The target is the muscle fatty acid-binding protein of scallops (Pectinidae), a member of a family that carries lipids inside a β-barrel capped by two helices.

Target sequence: MAVLNGKWKLASVDNFAPYLDAIGASGEDKQRGLQGLSADHNIVQEITIDGTSVTIKTTTPLGSTESKATIGQEADQKSMDGRDLKVTYTIDGNSLVESQTGAYTSTNTRSVSGSEMIMTMTSGGVTTTRKYNKQ

The starting design is a minibinder of 66 residues: VNFKSVDAALRRLRELANKLKEQGTLSPEERAELEDIVIPFYGMMEAAPMSEGVIKAVREANRLLN

Predicted structure:
């Protein structure tokens, strides 16, 4: 798990529009999600995993914000289009697994391969891959 | 567009969205500024949960722009 700790800058995105369709995002939310979550928008995740504590500091041109979670503890979250989710983080080997349920079901897996962090999100049989470079 | 904080960006978003709602229009510069705030708010949601109030404000601003 220590391999995930660090700063990661989004470098590439694959198959994101079909993933947004699979989770039911549409219209103006999908349009702006595609724009704002693109590799051109300087998205940085700073991941800090310490025991059961997961902190992810997200940085965009607007600035930075943090989320904090406890491994194994379900929490309430809103989707980008305002729908209700339950989110749980777990560890599977060297991967951090984020399970989302509620308005839709999605699994978001963060793992490291060399100098890349691979963030794979799957819902309804549709997988998007977001690759980050270590900063 | 650079802000000191996400809270500052949200305050400006609310100001511009309220002006657009009340006056029915924004200058081209103000419209571009509001879009430049809305788009990265969606990007912020990559890994950061947002409160219902923030999400509603951003989505309303986006609705008013379109």
């Amino acid at each position: 798990m220590a391999v995930l700790n660090g700063k990661w800058k989004l470098a590439s995105v694959d198959n994101f529009a079909p993933y947004l369709d699979a989770i039911g995002a549409s219209g103006e939310d999908k349009q702006r999600g595609l724009q704002g979550l693109s590799a051109d928008h300087n998205i940085v995740q700073e991941i800090t995993i310490d025991g059961t504590s997961v902190t992810i500091k997200t940085t965009t041109p607007l600035g930075s914000t943090e989320s904090k979670a406890t491994i194994g503890q379900e929490a309430d979250q809103k989707s980008m289009d305002g729908r209700d989710l339950k989110v749980t983080y777990t560890i599977d080997g060297n991967s951090l697994v984020e399970s989302q349920t509620g308005a839709y079901t999605s699994t978001n897996t963060r793992s490291v391969s060399g100098s890349e962090m691979i963030m794979t999100m799957t819902s309804g049989g549709v997988t998007t891959t977001r690759k980050y470079n270590k900063q | 567009v650079n802000f000191k904080s996400v809270d500052a960006a949200l305050r400006r978003l609310r100001e511009l969205a309220n002006k657009l709602k009340e006056q029915g229009t924004l200058s081209p510069e103000e419209r571009a500024e509001l879009e430049d705030i809305v788009i990265p708010f969606y990007g912020m949601m990559e890994a950061a949960p947002m409160s219902e109030g923030v999400i509603k404000a951003v989505r309303e601003a986006n609705r008013l722009l379109n």

The site on the target combines helical residues, including nonpolar F16, L20 and I23 and charged E28, D29 and R32, with strand residues such as T58, T60, T65, K78 and R130. Loops contribute P61, L62, G63 and M80. All structures and outcomes described here come from computation rather than experiment.

The binder initially engages this site mainly through helix 2. Its P40 and F41 rest on target L62, Y42 lies against target D29 and R32, and E46 pairs with target R130. From helix 3, R59 forms a salt bridge with target D29. Each round makes one or more replacements in the current lead, the best binder so far, and is judged against it.

Round 1 makes the replacement M44F, which is predicted to stabilize the complex greatly. In helix 2, methionine touches target T60, L62 and T65. Phenylalanine keeps these partners and adds T58, G63 and S64, while binder P40 and A48 gain contacts with target P61 and T58, respectively. A broad, rigid ring probably covers this turn and its flanking strands better than a flexible chain does. M44F becomes the current lead.

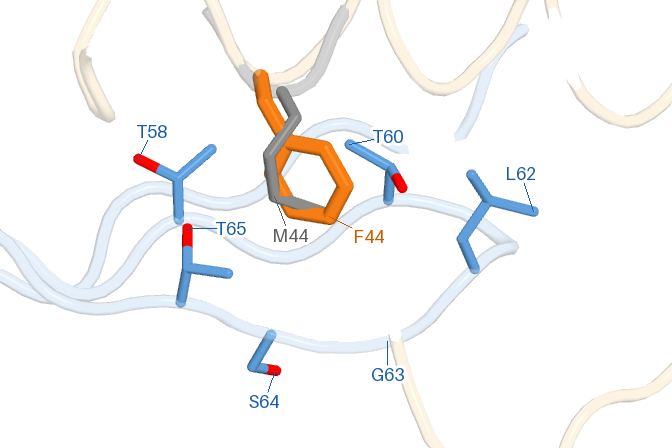
M44F beside target T58, T60 and L62 to T65, with the old side chain in gray, the new one in orange and target residues in blue. The close-ups each come from a single predicted structure, whose polar contacts are dashed; a bond that most other predictions lack is treated as absent in the text.

In round 2, the N66Q change is neutral for computed binding. The binder's last residue lies against target E28 as either asparagine or glutamine, so the longer amide finds no new partner. The lead keeps N66.

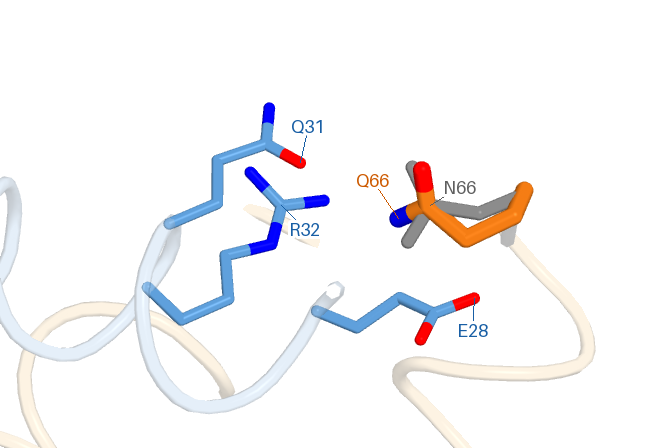
N66Q near target E28, Q31 and R32.

Round 3 builds A9M/I37V from the current lead, giving a much weaker predicted binder. Position 9 in helix 1 touches target L62 before and after, while shortening residue 37 in helix 2 removes a faint contact with that leucine. Binder V38, I39 and P40 each lose a contact, although E46 gains target F16. Helix 2 may be seated differently, but neither replacement can be singled out.

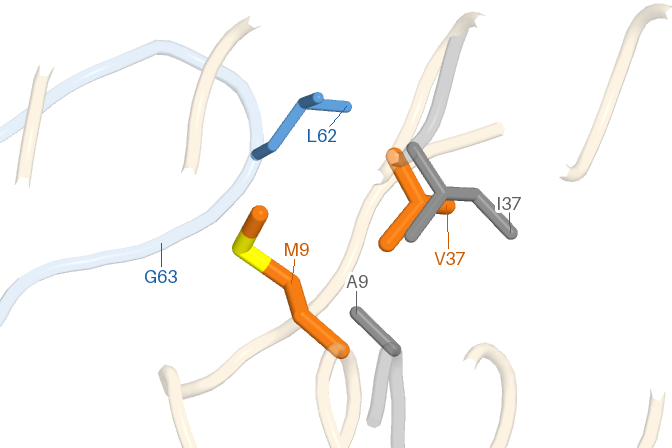
A9M/I37V with target L62 and G63.

Round 4 introduces F44Y/I55S, which destabilizes the modelled complex. Tyrosine adds hydrogen bonds to target T60 and the G63 backbone but gives up S64. In helix 3, serine no longer reaches target K78 as isoleucine did. The new bonds apparently fail to repay the lost packing or the cost of burying a hydroxyl.

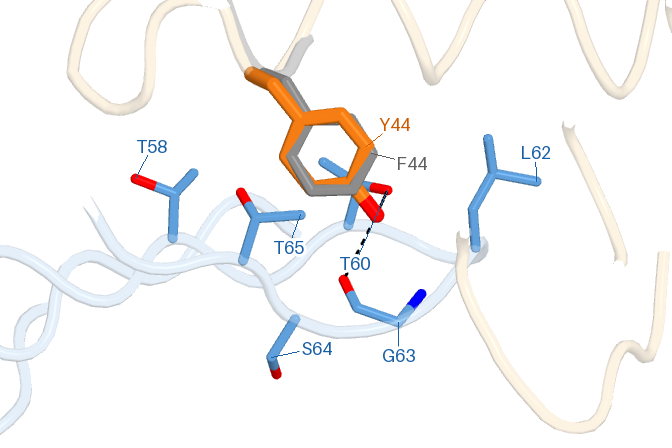
F44Y among target T58, T60 and L62 to T65.

In round 5, R59L/L65N is predicted to hurt binding severely. Both positions lie in helix 3, where R59 pairs with target D29 and bonds to the backbone of target D81, and L65 grazes target R32. The variant cannot be placed reliably, so its contacts are unknown. Leucine cannot supply arginine's polar interactions, and asparagine may also weaken the helix.

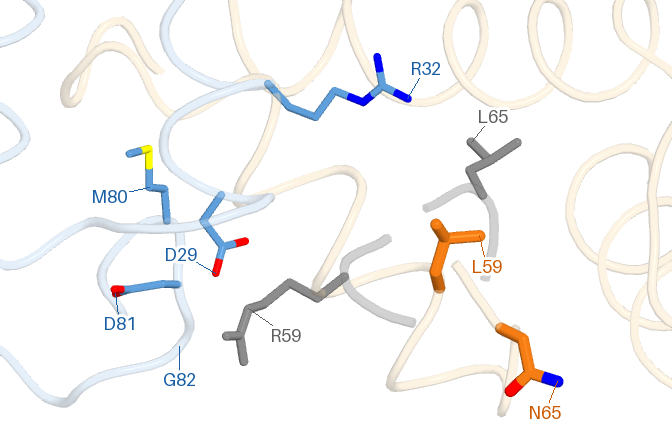
R59L/L65N laid onto the lead's pose, near target D29, R32 and D81.

Round 6 makes the R59K variant, which is expected to be the weaker binder. Lysine preserves the salt bridge to target D29 and the bond to the D81 backbone, but loses arginine's packing against both residues. Binder N62 also loses its bond to the backbone of target E28. In this lead, the flat guanidinium group seems to contribute shape as well as charge.

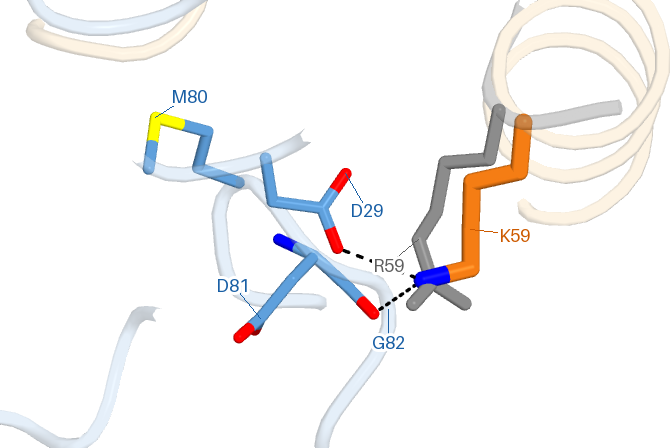
R59K with target D29, M80, D81 and G82.

Round 7 tries Y42W/F44H, and the computed complex is far less stable. At binder position 42, tryptophan reaches target M80 but forfeits tyrosine's hydrogen bond to D29. Histidine at 44 bonds to target T60 and T65 while leaving L62 and G63. Binder E35 and V38 also release target R32. Either replacement could be responsible, since each disturbs an anchor of helix 2.

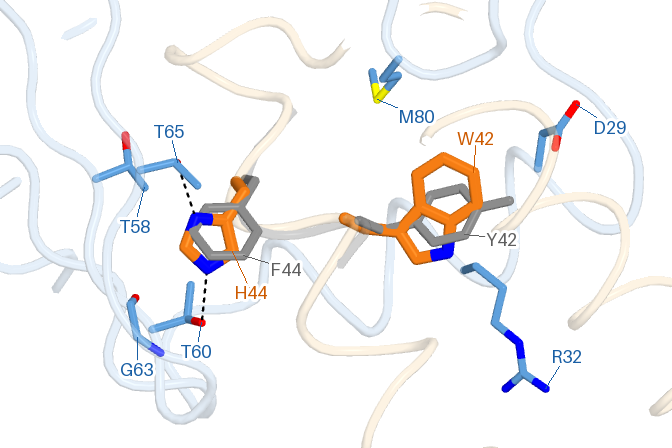
Y42W/F44H with target D29, R32, T58, T60, T65 and M80.

The V38Q/N66E change of round 8 sharply reduces predicted binding. Glutamine in helix 2 keeps valine's contact with target R32 and adds a hydrogen bond to it. Residue 66 stays against target E28, now placing like charges together, and the contacts of binder R59 and N62 rearrange. Repulsion is a plausible cause, although the paired replacements leave this open.

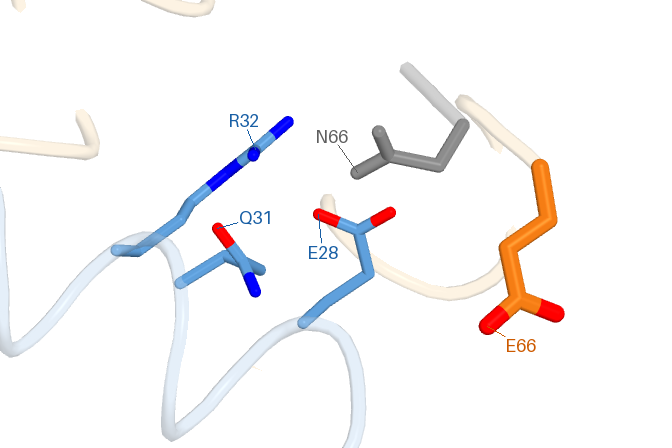
N66E near target E28, Q31 and R32.

Round 9 builds G43D/L65R, modelled as a far weaker binder. G43 in helix 2 lies just within reach of target G36, L37, I43, T58 and T60, and binder L65 skims target R32. No dependable arrangement emerges for the variant. Aspartate may force a charge into a tight, uncharged space, and arginine may repel R32.

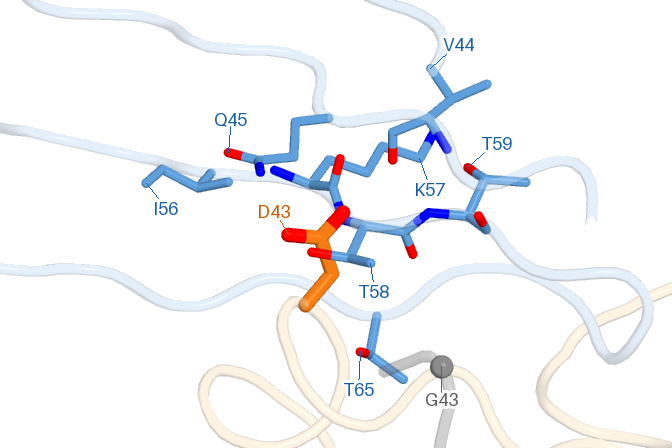
G43D superimposed on the lead's pose, near target Q45, I56, T58 and T65.

Round 10 introduces P49S/L65A, which is predicted to destabilize the complex strongly. Proline in the loop after helix 2 rests on target Q77, whereas serine only brushes Q77 and S67. Alanine loses leucine's marginal contact with target R32. These modest losses hardly explain so large an effect, and a looser loop or poorer packing within the binder may contribute.

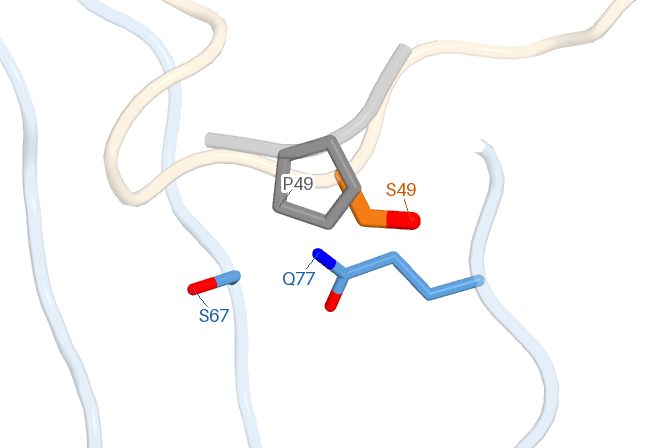
P49S beside target S67 and Q77.

In round 11, I55F hurts computed binding. The ring in helix 3 retains isoleucine's contact with target K78 and extends to S79 and M80, while binder A48 leaves target T58. The contacts give no clear reason for the decline, and they show that touching more residues need not mean a better fit. The lead still carries only M44F.

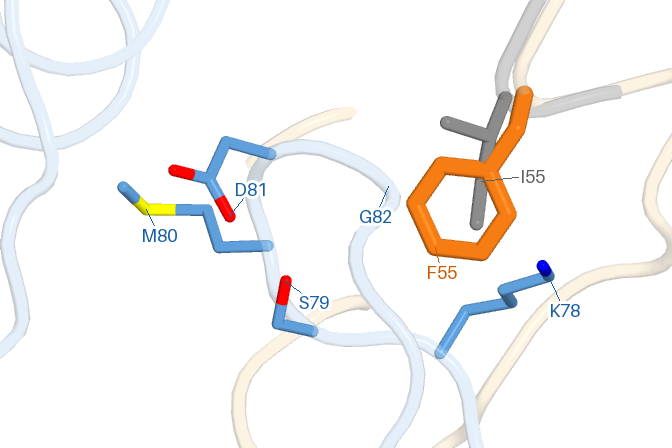
I55F alongside target K78 to G82.

Round 12 builds E46W/M50S, and the variant is the stronger predicted binder. Glutamate in helix 2 forms a salt bridge with target R130 and a hydrogen bond with Y132. Tryptophan instead settles among target F16, L20, I23, A25 and M80 and bonds to the D29 backbone, while its own backbone bonds to R130. In the binder's loop, serine drops methionine's light contacts with target T65 and K78.

Elsewhere, binder F3 and V6 gain backbone hydrogen bonds with target P61 and L62, and binder E35 and V38 let go of target R32. Burying an indole in a nonpolar pocket plausibly outweighs the losses, although E46W is not tested alone. Both replacements enter the current lead.

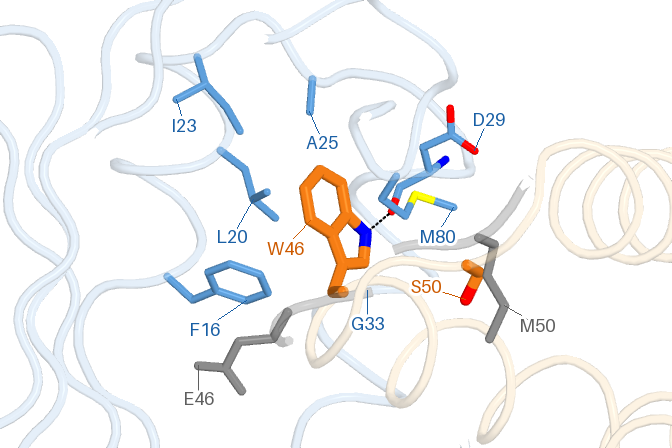
E46W/M50S with target F16, L20, I23, A25, D29 and M80.

Round 13 applies R59K to this lead, leaving the stability of the modelled complex about the same. Here arginine makes only the salt bridge to target D29, which lysine reproduces. The contrast with round 6 suggests that lysine suffices when arginine has no additional packing to lose. R59 is retained.

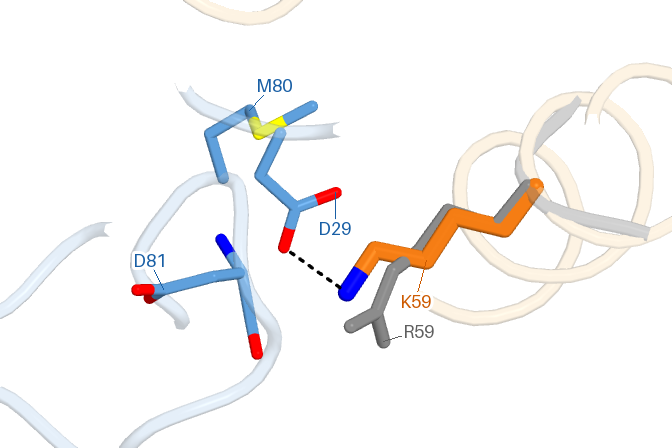
R59K with target D29, M80 and D81.

In round 14, S50M/N66Q helps predicted binding. The restored methionine lies against target T65, where serine had no lasting contact, and binder F44 regains target L62 and G63. Residue 66 only skims target E28 and R32 in either form. These contacts and the neutral result of round 2 point toward methionine, but N66Q could act differently in this background. Both replacements are carried forward.

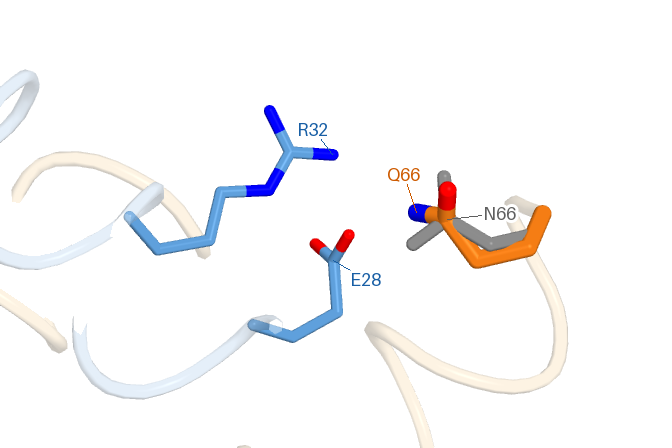
N66Q beside target E28 and R32.

Round 15 builds W46E/A47V, computed to be neither stronger nor weaker than the current lead. Glutamate gives up tryptophan's contacts with target L20, I23 and A25, but keeps F16 and M80, adds L37 and restores the R130 salt bridge. Next to it in helix 2, valine turns alanine's glancing contact with target I43 into packing, and its backbone bonds to target Q45. The two sets of interactions appear to balance, and the lead stays as it is.

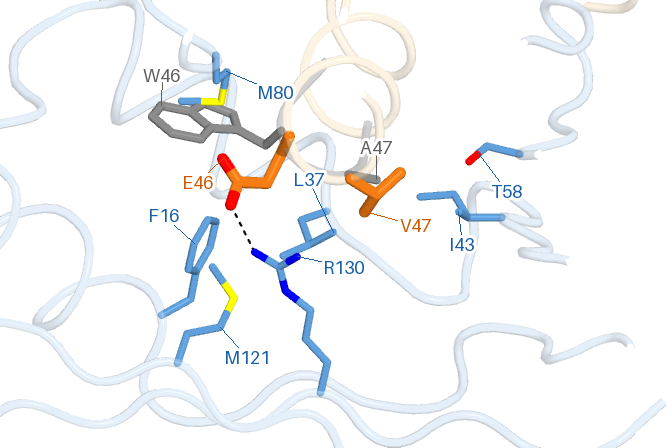
W46E/A47V among target F16, L37, I43, M80 and R130.

Round 16 introduces N2H/A47V, which is expected to destabilize the complex. Near the binder's N terminus, histidine firms up asparagine's faint contact with target P61. Valine, now beside binder W46, leans on target L37 rather than I43. The added contacts do not account for the result. Valine may fit less well next to tryptophan, or histidine may carry the cost.

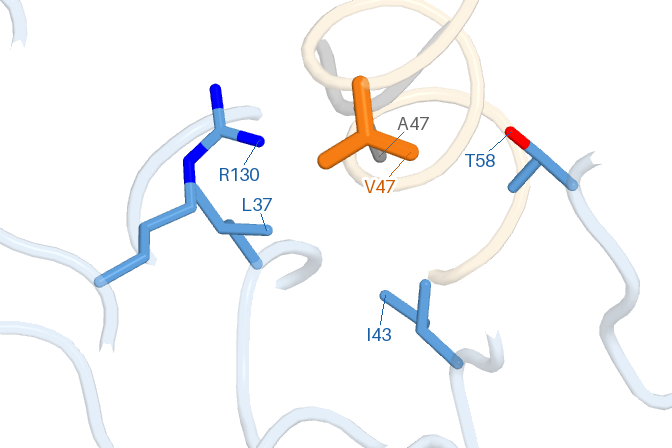
A47V with target L37, I43, T58 and R130.

In round 17, F44Y alone hurts modelled binding. Tyrosine keeps all of phenylalanine's partners and adds hydrogen bonds to the target backbone at T58, G63, S64 and T65, while binder P40 loses target L62. As in round 4, extra bonds bring no net benefit. Stripping water from the hydroxyl and making room for it may cost more than the bonds return.

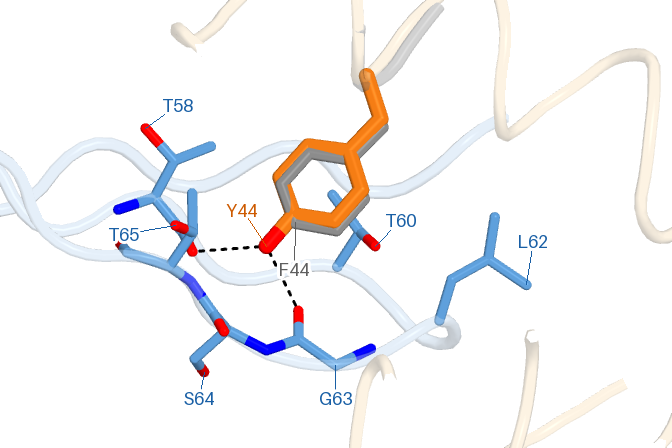
F44Y against target T58, T60 and L62 to T65.

Round 18 builds S5N/F41G, a much weaker binder by prediction. In the lead, loop residue S5 lightly touches target L62 and G63, and F41 in helix 2 presses on L62. The variant's position on the target is too uncertain to assign contacts. Glycine removes the ring and tends to loosen helices, which offers a likely explanation, though S5N may share in the effect.

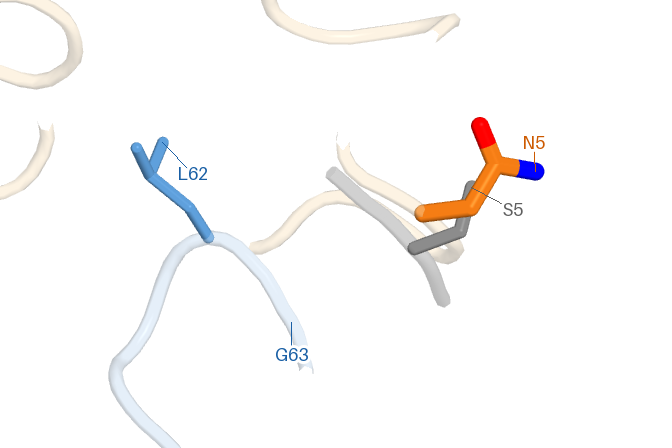
S5N near target L62 and G63.

The best design overall is the lead from round 14. It differs from the start by M44F/E46W/N66Q, has a confidently modelled interface, and is predicted to bind far better than the starting design.

Final sequence: VNFKSVDAALRRLRELANKLKEQGTLSPEERAELEDIVIPFYGFMWAAPMSEGVIKAVREANRLLQ

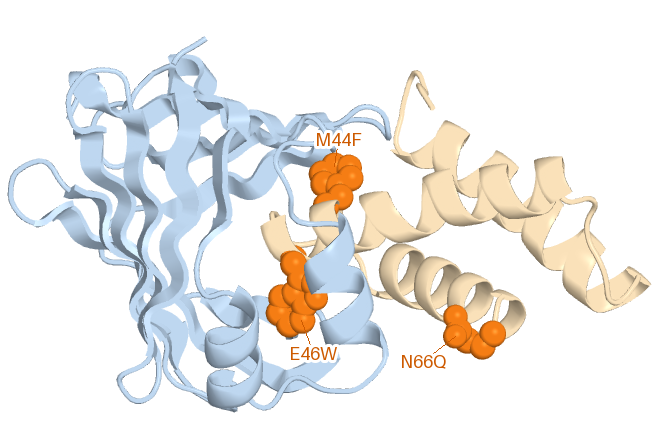
The whole final complex, with the target in pale blue, the binder in pale orange and the side chains of M44F/E46W/N66Q as orange spheres.

For this target, the predictions favor an interface built on the aromatic side chains of helix 2. The clearest preference is phenylalanine at binder position 44, spread over target T58, T60 and L62 to T65. Position 46 suits tryptophan, reaching the pocket around target F16, L20 and I23, although glutamate combined with valine at 47 does about as well. Binder F3, A9, P40 and F41 surround target L62, Y42 lies against target D29 and R32, and M50 adds nonpolar contact with target T65. Helix 3 supplies the polar complement, with a positive residue at 59 for target D29, E52 for target K78, and the amide of N62 for target E28 and R32.

The predictions disfavor tyrosine at binder position 44, despite its hydrogen bonds, and phenylalanine at 55, despite its reach. With less certainty, because the replacements come in pairs, they also argue against histidine at 44, acidic residues at 43 or 66, and removing the ring at 41, the proline at 49, the charge at 59 or the leucine at 65.